# Antibody design against a BlaI/MecI/CopY family regulator

Target, a BlaI/MecI/CopY family transcriptional regulator from the PVC group: MDRCEPDKLSRRERQIMDLLFENKELSALDVQERMEDAPGYSAVRTMLRLLEEKGHVTHRTSGRKYLYTPVQSRRSASRGAMRRLLNTFFDNSAEQAIASLLDISSGKLNPEEYGRLSALIEKAKRR

Starting antibody Fv (sequential numbering; H: heavy, L: light, target residues unprefixed): VH: EVQLLESGGGLVQPGGSLRLSCAASGISLSSNGWMYWVRQAPGKGLEWIGSIELSDNPETYYADSAKGRFTISRDNSKNTLYLQMNSLRAEDTAVYYCARTTKRTRYHMALWGQGTLVTVSS VL: DIQMTQSPSSLSASVGDRVTITCQASESVESILFAWYQQKPGKAPKLLIYRASILQSGVPSRFSGSGSGTDFTLTISSLQPEDFATYYCQQLVYGEEVFATFGGGTKVEIK

Co-folded model of the target and the binder:
Amino acid sequence: MDRCEPDKLSRRERQIMDLLFENKELSALDVQERMEDAPGYSAVRTMLRLLEEKGHVTHRTSGRKYLYTPVQSRRSASRGAMRRLLNTFFDNSAEQAIASLLDISSGKLNPEEYGRLSALIEKAKRR
Amino acid sequence: EVQLLESGGGLVQPGGSLRLSCAASGISLSSNGWMYWVRQAPGKGLEWIGSIELSDNPETYYADSAKGRFTISRDNSKNTLYLQMNSLRAEDTAVYYCARTTKRTRYHMALWGQGTLVTVSS
Amino acid sequence: DIQMTQSPSSLSASVGDRVTITCQASESVESILFAWYQQKPGKAPKLLIYRASILQSGVPSRFSGSGSGTDFTLTISSLQPEDFATYYCQQLVYGEEVFATFGGGTKVEIK
């Protein structure tokens, strides 16, 4: 049994994971090009290698470079991010989170969108 | 003003060794970036010899023609890059340039020294 | 290994001519790692164009670069006497191997 705690991602490692979720797959150079205030190329490669050792990314060879992808699917990661958001800011209350989303979207949803949202709520109630 | 100045070239016998220097002024070799050694045999084109990333954990890379014989190193206290050349051969006869990136160019050889001539001959 | 083939190997043209130099890589290369250099006799090379199409500071607007993948072009829209030089394309690889390759050069002579 592995007794190591799951590793926390550093700020730079989180930046890399966000880029990989946004872009399907990236090389180390692609990551460096997209990072704000990017570290050197060797540092980006080292972080990608460490993320792979920790099980967060995998790679394939494409020509002369590795192309990295997240191990976790975008859908699975999105669910995890949503749970953290709820826990961190909304007391694990879906009502509070939905209210906040509607407030942010005030005046930007059309009647069809409201209708689809209402239908989703009704569907959830029947389960 | 940013300048790179190579020195240490000269005449050396086959099998000999030589250390080239590339002194930088107006730019720090402790700043992030890349430096390169590029050579040009008389009447020939440009040939990449090796690279070093200017970082806290610098990595070096070499052309096949240089691997195992040439070593790139950096001395931050002297703001100088070195090329140690061992087991020299006649085909190593060339003008040797050092080059450096800038922040704007990031990867490309925006700054060049004037070159130093290495002649490998009996 | 990536081979960079420049065409032509030399050319002669008149002042005011449009000059086109091509560079073909043996496999696809990254445009952001592709550059053109100018070298005059007895001088160090000088960066002209980086990222395939961006002019280096101080380079006249008559120079332009284009291309992607395996095919790249340097164009001089109106050749000037000071453009007598040899021109080199270059690619860089940043992957598991890190290396650079220059083309064989194109010598431009003014008639």
């Amino acid at each position: 049994m592995d007794r190591c705690e799951p590793d926390k991602l550093s700020r730079r490692e989180r930046q890399i994971m966000d880029l990989l979720f946004e872009n399907k797959e990236l090389s180390a150079l692609d990551v460096q090009e997209r990072m704000e205030d990017a570290p050197g190329y060797s540092a980006v490669r080292t972080m990608l290698r460490l993320l792979e050792e920790k099980g967060h990314v995998t790679h394939r060879t494409s020509g002369r470079k590795y192309l990295y992808t997240p191990v976790q699917s975008r859908r699975s990661a999105s669910r995890g991010a949503m749970r953290r958001l709820l826990n961190t800011f909304f007391d694990n209350s879906a009502e509070q989170a939905i209210a906040s989303l509607l407030d942010i979207s005030s005046g930007k949803l059309n009647p069809e969108e409201y209708g689809r949202l209402s239908a989703l709520i009704e569907k959830a109630k029947r389960r | 003003e940013v300048q790179l100045l190579e020195s240490g070239g000269g005449l050396v016998q086959p099998g000999g060794s030589l250390r080239l220097s590339c002194a930088a002024s107006g730019i720090s070799l402790s700043s992030n970036g890349w430096m390169y050694w590029v050579r040009q045999a008389p009447g020939k084109g440009l040939e990449w010899i090796g690279s070093i990333e200017l970082s806290d954990n610098p990595e070096t890379y070499y052309a096949d023609s240089a691997k195992g014989r040439f070593t790139i190193s950096r001395d931050n206290s002297k703001n100088t890059l070195y090329l140690q050349m061992n087991s020299l051969r006649a085909e190593d006869t060339a003008v040797y340039y050092c080059a450096r990136t800038t922040k704007r160019t990031r990867y490309h050889m925006a700054l060049w020294g004037q070159g130093t001539l290495v002649t490998v001959s009996s | 290994d990536i081979q960079m083939t420049q065409s032509p190997s030399s050319l002669s043209a008149s002042v005011g001519d449009r000059v086109t130099i091509t560079c073909q890589a043996s496999e696809s290369v990254e445009s952001i790692l592709f550059a053109w250099y100018q070298q005059k006799p007895g001088k160090a090379p000088k960066l002209l164009i980086y990222r395939a199409s961006i002019l280096q500071s101080g380079v006249p607007s008559r120079f332009s670069g284009s291309g992607s993948g395996t095919d790249f072009t340097l164009t001089i829209s109106s050749l000037q006497p000071e453009d007598f030089a040899t021109y080199y394309c270059q690619q860089l690889v940043y992957g598991e191997e890190v290396f650079a390759t220059f083309g064989g050069g194109t010598k431009v002579e003014i008639k």

All structures and binding effects here are computed predictions, not laboratory measurements.

## The CDR3 loops and their neighbors

Problem: L:Val93 packs against Arg64. L:Glu96 pairs with Arg45, touches Tyr66 and bonds to Arg64's backbone. Weaker or stronger: the binder with L:V93A and L:E96I?

Solution: Stronger, the model predicts. L:Ala93 loses contact, but L:Ile96 keeps the backbone bond and packs against Arg64, Lys65 and Tyr66, perhaps offsetting the lost salt bridge. This design becomes the parent sequence.

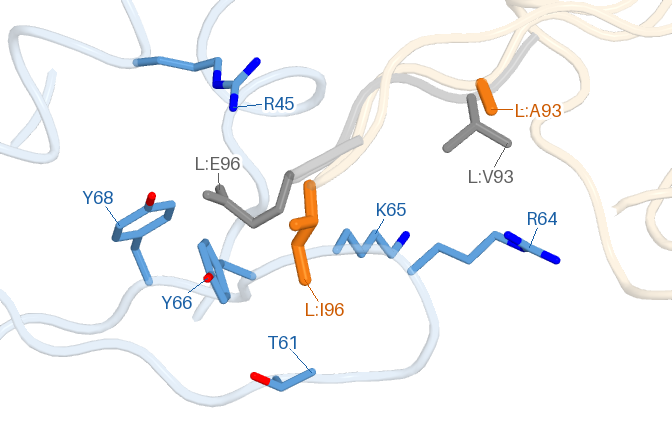
L:E96I and L:V93A near Arg45, Arg64 and Tyr66, with old side chains gray, new ones orange and target residues blue. Here and below, any dashes link polar atoms that lie close in one sampled model; only those that persist from model to model count as bonds in the text.

Problem: H:Tyr107 contacts Leu29, Gln32 and Glu33, L:Gly95 bonds to Tyr41, L:Val98 grazes Tyr41 and Arg45, and L:Phe99 meets Arg64. Is binding lower or higher after H:Y107P, L:G95A, L:V98P and L:F99W?

Solution: Predicted to be much lower. No reliable complex emerges; two prolines may distort the loops.

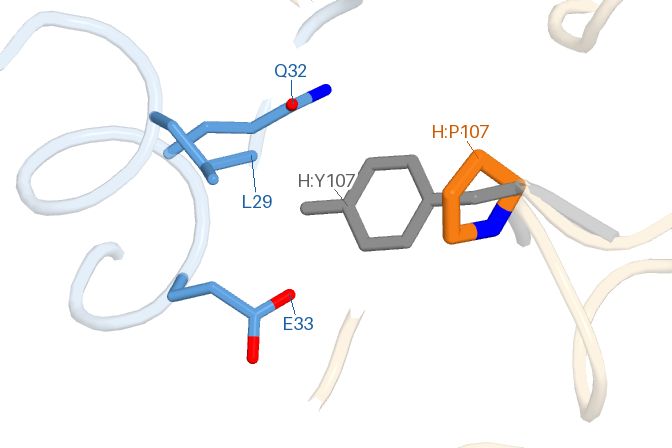
H:Y107P overlaid on the parent's pose, beside Leu29, Gln32 and Glu33.

Problem: H:Tyr107 hydrogen-bonds to Gln32 and Glu33, L:Tyr94 packs against Leu29 and Tyr41, and L:Ser31 and L:Ala93 make no lasting contact. Does combining H:Y107R, L:S31D, L:A93V and L:Y94F weaken or strengthen association?

Solution: Strengthens it, as modelled. H:Arg107 still reaches Leu29 and Gln32 and adds a salt bridge to Glu33, plausibly helping. L:Phe94 preserves tyrosine's contacts, L:Val93 brushes Arg64, and L:Asp31 stays clear. All four mutations enter the parent sequence.

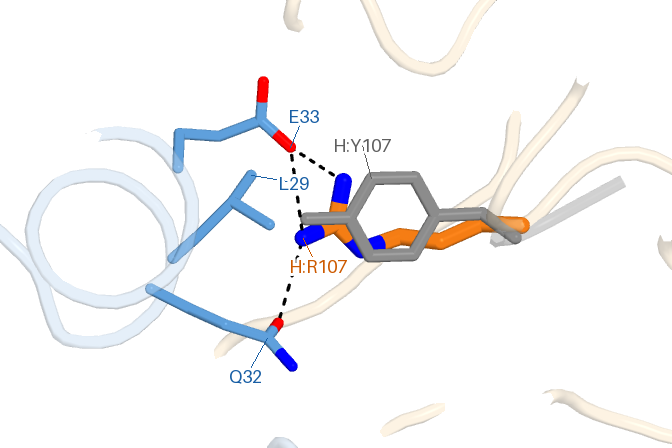
H:Y107R beside Leu29, Gln32 and Glu33.

Problem: H:Glu53 hydrogen-bonds to Tyr41 and Ser42, H:Glu59 touches Ser42, and L:Ile96 and L:Phe99 pack against Arg64. Weaker or stronger: the binder with H:E53Y, H:E59I, L:I96F and L:F99R?

Solution: Much weaker in prediction. The binder finds no dependable placement, possibly because the new rings crowd the interface and arginine repels Arg64.

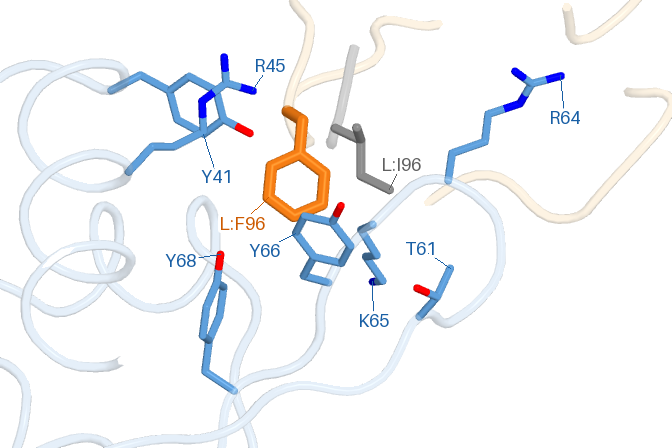
L:I96F overlaid on the parent's pose, near Arg45, Arg64 and Tyr66.

## Around Tyr41 and Glu33

Problem: H:Arg107 pairs with Glu33, and L:Gly95 bonds to Tyr41 through its backbone. Is binding lower or higher after H:R107Q and L:G95L?

Solution: Much lower, by prediction. H:Gln107 offers Glu33 only a hydrogen bond and releases Gln32. L:Leu95 packs against Arg64 and Lys65 while L:Ile96 loses both, suggesting that the new side chain displaces its neighbor.

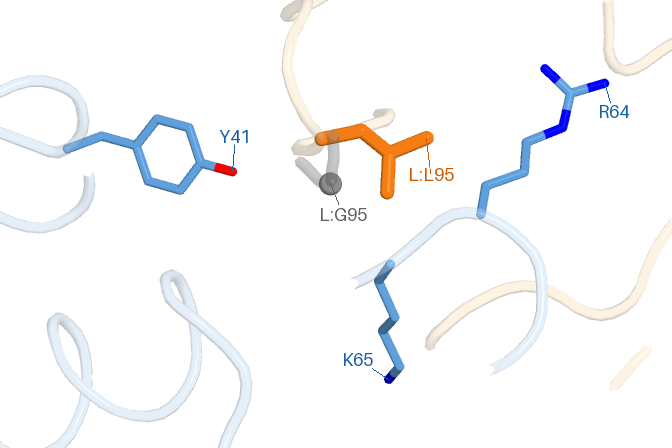
L:G95L near Tyr41, Arg64 and Lys65.

Problem: H:Glu59 rests on Ser42, and L:Gly95 bonds to Tyr41. Does the H:E59Q, L:G95W variant weaken or strengthen association?

Solution: It is predicted to weaken it. L:Trp95 reaches Arg64 and Lys65, but H:Gln59 only skims Ser42, and H:Tyr61 loses its bond to Arg45. The large ring may shift the fit.

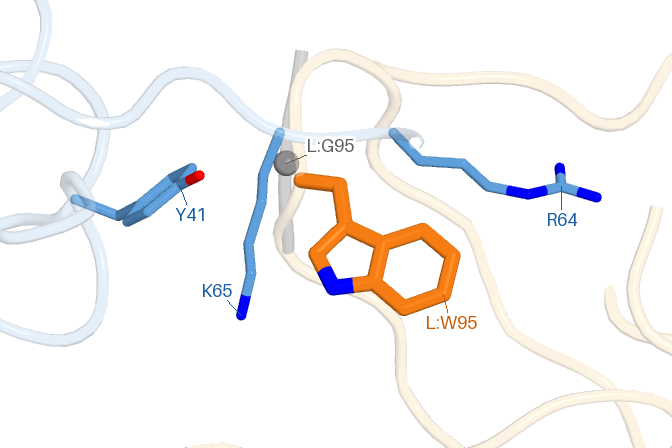
L:G95W near Tyr41, Arg64 and Lys65.

Problem: L:Phe94 spans Leu29 and Tyr41, while L:Phe99 lies against Arg64. Weaker or stronger: the binder with L:F94L and L:F99Y?

Solution: Neither; predicted binding is about equal. L:Leu94 keeps Tyr41 but loses Leu29, and L:Tyr99 hydrogen-bonds to Arg64, so loss and gain may cancel. The parent sequence stays.

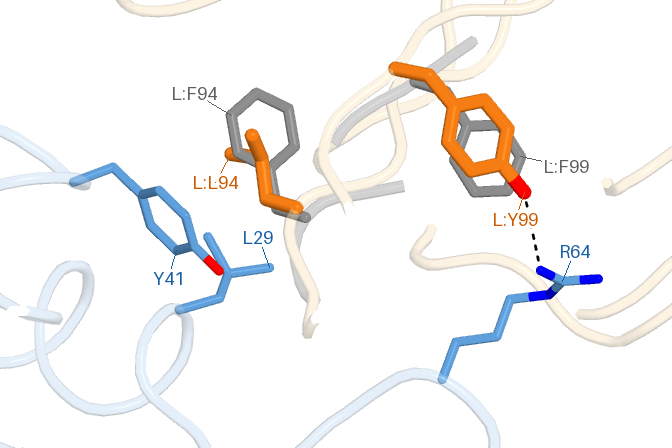
L:F94L and L:F99Y with Leu29, Tyr41 and Arg64.

Problem: H:Arg107 and L:Arg51 pair with Glu33, L:Leu33 touches Leu29, and L:Phe99 touches Arg64. Is binding lower or higher after H:R107Q, L:L33M, L:R51K and L:F99Y?

Solution: Computed binding is much lower. L:Met33 and L:Lys51 preserve their contacts, while L:Tyr99 only grazes Arg64. H:Gln107 loses Glu33 and scarcely reaches Leu29 or Gln32, making it the likeliest cause.

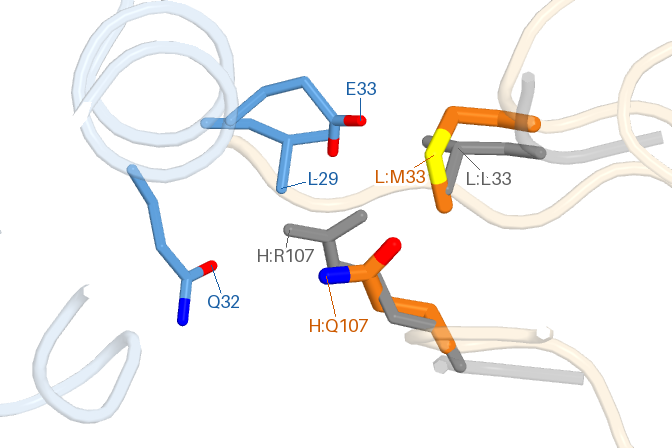
H:R107Q and L:L33M near Leu29, Gln32 and Glu33.

Problem: H:Glu53 packs against Gly40 and Tyr41 and hydrogen-bonds to Tyr41 and Ser42; L:Glu30 pairs with Lys65. Does the H:E53A, L:E30Q variant weaken or strengthen association?

Solution: Weakens it greatly, in the model. H:Ala53 makes no lasting contact, and L:Gln30 gives up the salt bridge. Alanine cannot replace a carboxylate that accepts bonds from the target's backbone, probably a costly loss.

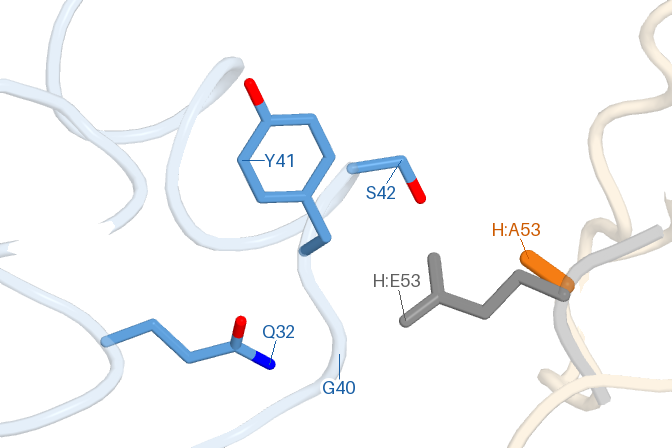
H:E53A beside Gly40, Tyr41 and Ser42.

Problem: H:Arg106 and L:Arg51 pair with Glu33, L:Gly95 bonds to Tyr41, and L:Ile96 packs along Arg64 to Tyr66. Weaker or stronger: the binder with H:R106K, L:R51I, L:G95L and L:I96L?

Solution: Predicted to be much weaker. H:Lys106 keeps its salt bridge, but L:Ile51 loses contact. L:Leu95 gains Arg64 and Lys65 as L:Leu96 loses Lys65, again suggesting crowding.

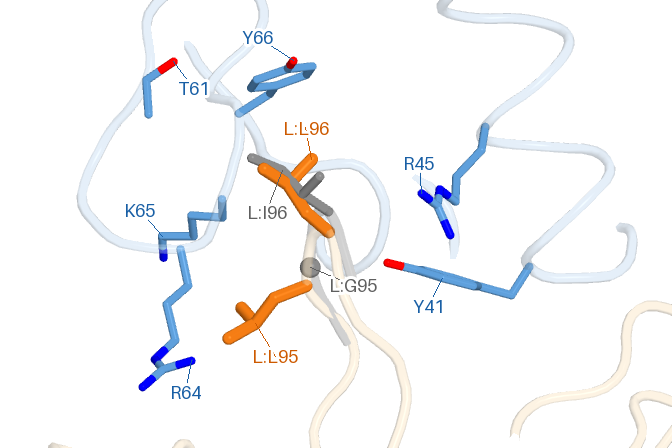
L:I96L and L:G95L near Tyr41, Arg64, Lys65 and Tyr66.

Problem: H:Glu53 holds Tyr41 and Ser42, H:Arg107 and L:Arg51 pair with Glu33, and L:Gly95 bonds to Tyr41. Is binding lower or higher after H:E53Y, H:R107E, L:R51N and L:G95E?

Solution: Much lower, the model suggests. No trustworthy pose results. Glu33 loses two positive partners and would face a negative one, a plausible contributor.

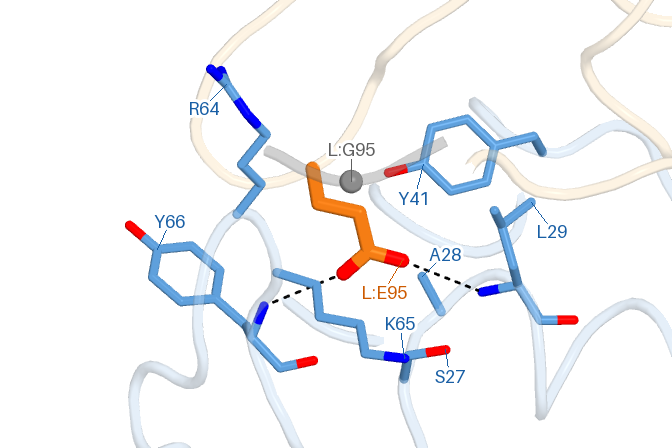
L:G95E near Leu29, Tyr41, Arg64 and Lys65.

Problem: H:Arg107, L:Leu33 and L:Phe94 surround Leu29, and L:Gly95 bonds to Tyr41. Does combining H:R107K, L:L33F, L:F94W and L:G95K weaken or strengthen association?

Solution: Predicted association weakens sharply. The complex cannot be modelled with confidence; three enlarged residues may overfill the space around Leu29 and Tyr41.

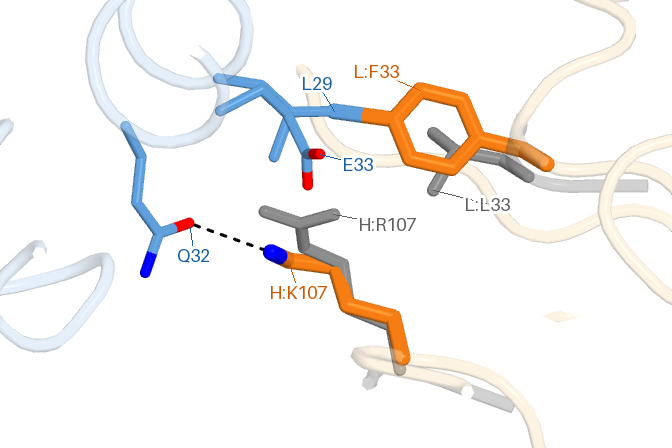
H:R107K and L:L33F near Leu29, Gln32 and Glu33.

Problem: H:Arg107 and L:Ile32 contact Leu29 and Glu33, L:Gly95 bonds to Tyr41, and L:Phe99 meets Arg64. Weaker or stronger: the binder with H:R107K, L:I32L, L:G95N and L:F99Y?

Solution: Much weaker, as computed. L:Leu32 packs as before, but H:Lys107 misses Glu33 and L:Tyr99 leaves Arg64. L:Asn95 reaches Arg64 and Lys65, while L:Phe94 loses its bond to Tyr41. Positive charge alone seems insufficient at H:107.

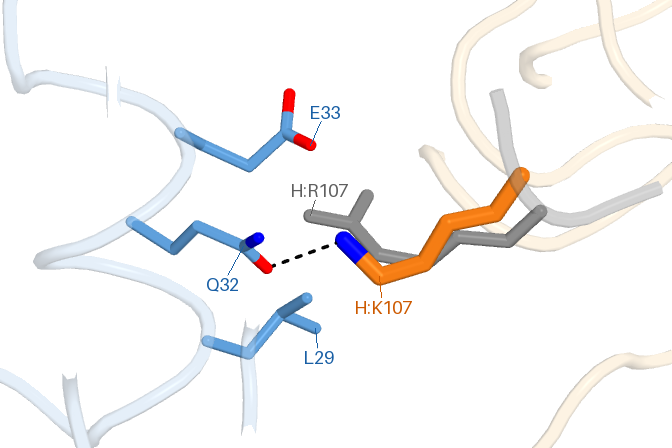
H:R107K beside Leu29, Gln32 and Glu33.

Problem: H:Glu53 bonds to the backbone of Tyr41 and Ser42, and L:Arg51 pairs with Glu33. Is binding lower or higher after H:E53S and L:R51L?

Solution: Much lower in prediction. H:Ser53 retains only a bond to Ser42, and L:Leu51 loses contact. Serine is probably too short to replace glutamate, though either mutation could contribute.

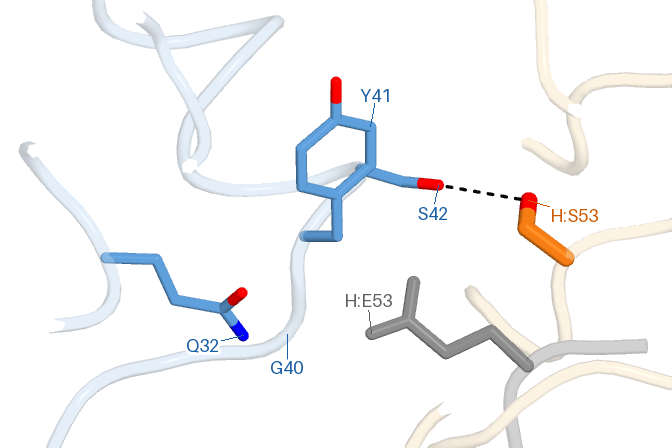
H:E53S beside Gly40, Tyr41 and Ser42.

## Around Leu29, Arg45 and Arg64

Problem: L:Glu30 pairs with Lys65 and L:Arg51 with Glu33; L:Ile96 and L:Phe99 pack against Arg64. Does combining L:E30K, L:R51K, L:I96E and L:F99L weaken or strengthen association?

Solution: Strengthens it, the model predicts. L:Lys30 pairs with Asp30, and L:Glu96 regains Arg45 while keeping the backbone bond to Arg64. These salt bridges may outweigh L:Lys51 losing Glu33 and L:Leu99 only brushing Arg64. This design becomes the parent sequence.

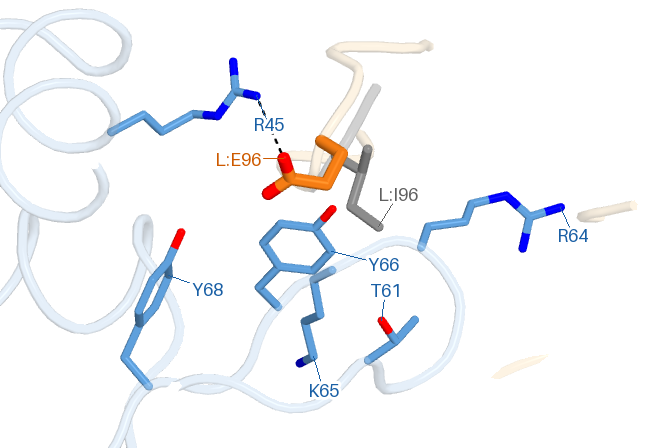
L:I96E near Arg45, Arg64 and Tyr66.

Problem: H:Arg106 pairs with Glu33, and L:Phe94 spans Leu29 and Tyr41. Weaker or stronger: the binder with H:R106H and L:F94L?

Solution: Much weaker, as modelled. H:His106 loses contact and L:Leu94 releases Leu29, although H:Arg104 gains a salt bridge to Asp37. Since an earlier design tolerated L:F94L, the shorter, mostly neutral histidine is the likelier cause.

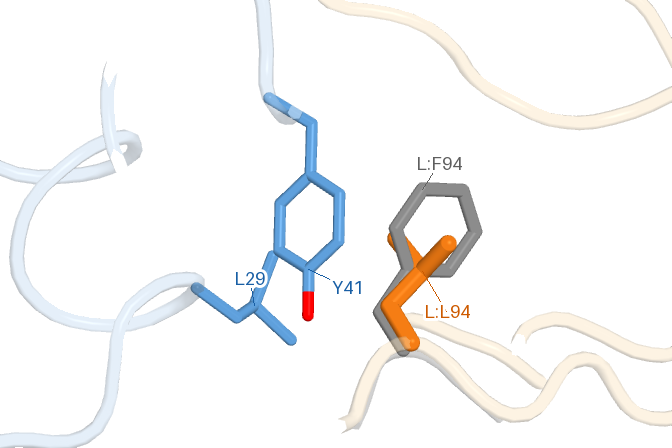
L:F94L beside Leu29 and Tyr41.

Problem: L:Phe94 packs against Leu29 and Tyr41, while L:Leu99 skims Arg64. Is binding lower or higher after L:F94Y and L:L99D?

Solution: Predicted to be much lower. L:Tyr94 keeps the same contacts and L:Asp99 gains a salt bridge to Arg64, so the contacts do not explain this result.

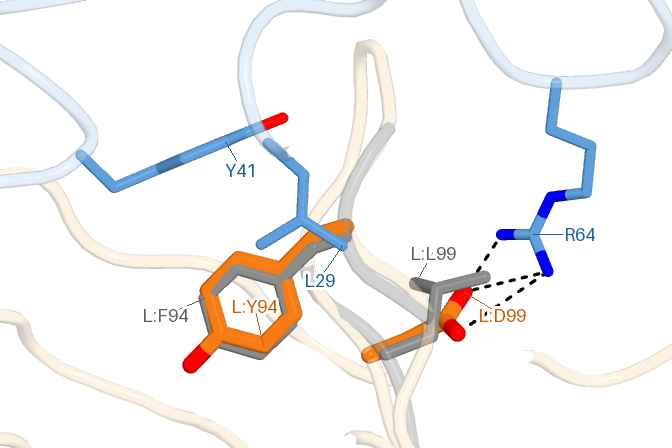
L:F94Y and L:L99D with Leu29, Tyr41 and Arg64.

## The whole interface

The best design carries H:Y107R, L:E30K, L:S31D, L:R51K, L:Y94F and L:F99L, with L:93 and L:96 back at their starting residues. It has a confidently modelled interface and is predicted to bind far better than the starting antibody.

Final sequence: VH: EVQLLESGGGLVQPGGSLRLSCAASGISLSSNGWMYWVRQAPGKGLEWIGSIELSDNPETYYADSAKGRFTISRDNSKNTLYLQMNSLRAEDTAVYYCARTTKRTRRHMALWGQGTLVTVSS VL: DIQMTQSPSSLSASVGDRVTITCQASESVKDILFAWYQQKPGKAPKLLIYKASILQSGVPSRFSGSGSGTDFTLTISSLQPEDFATYYCQQLVFGEEVLATFGGGTKVEIK

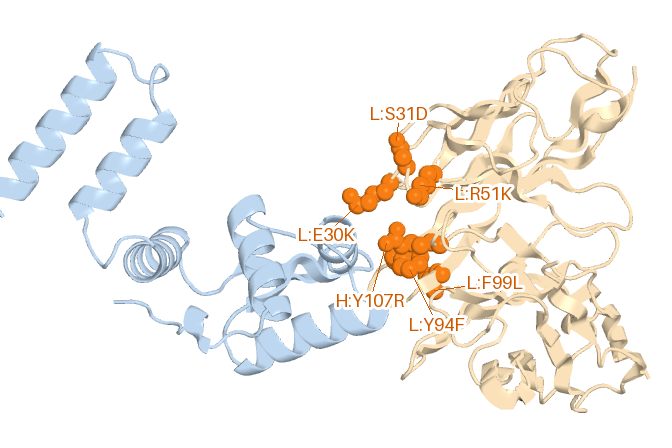
The final complex, with the target pale blue, the binder pale orange and side chains differing from the start as orange spheres.

The predictions favor positive charge facing the target's acidic helix: arginines at H:106 and H:107 for Glu33, and lysine at L:30 for Asp30. The salt bridge from L:51 appears dispensable. Leu29 and Tyr41 suit hydrophobic partners, supplied by L:Ile32, L:Leu33, L:Phe94 and H:Trp34. Glutamate is favored at H:53 for bonding to Tyr41 and Ser42. At L:96, glutamate and isoleucine each appear in improved designs, both keeping the backbone bond to Arg64.

The predictions argue against replacing H:Glu53, H:Arg106, H:Arg107 or L:Gly95, and against pairing L:Tyr94 with L:Asp99. Every design changes several residues at once, so these preferences remain inferences from combinations.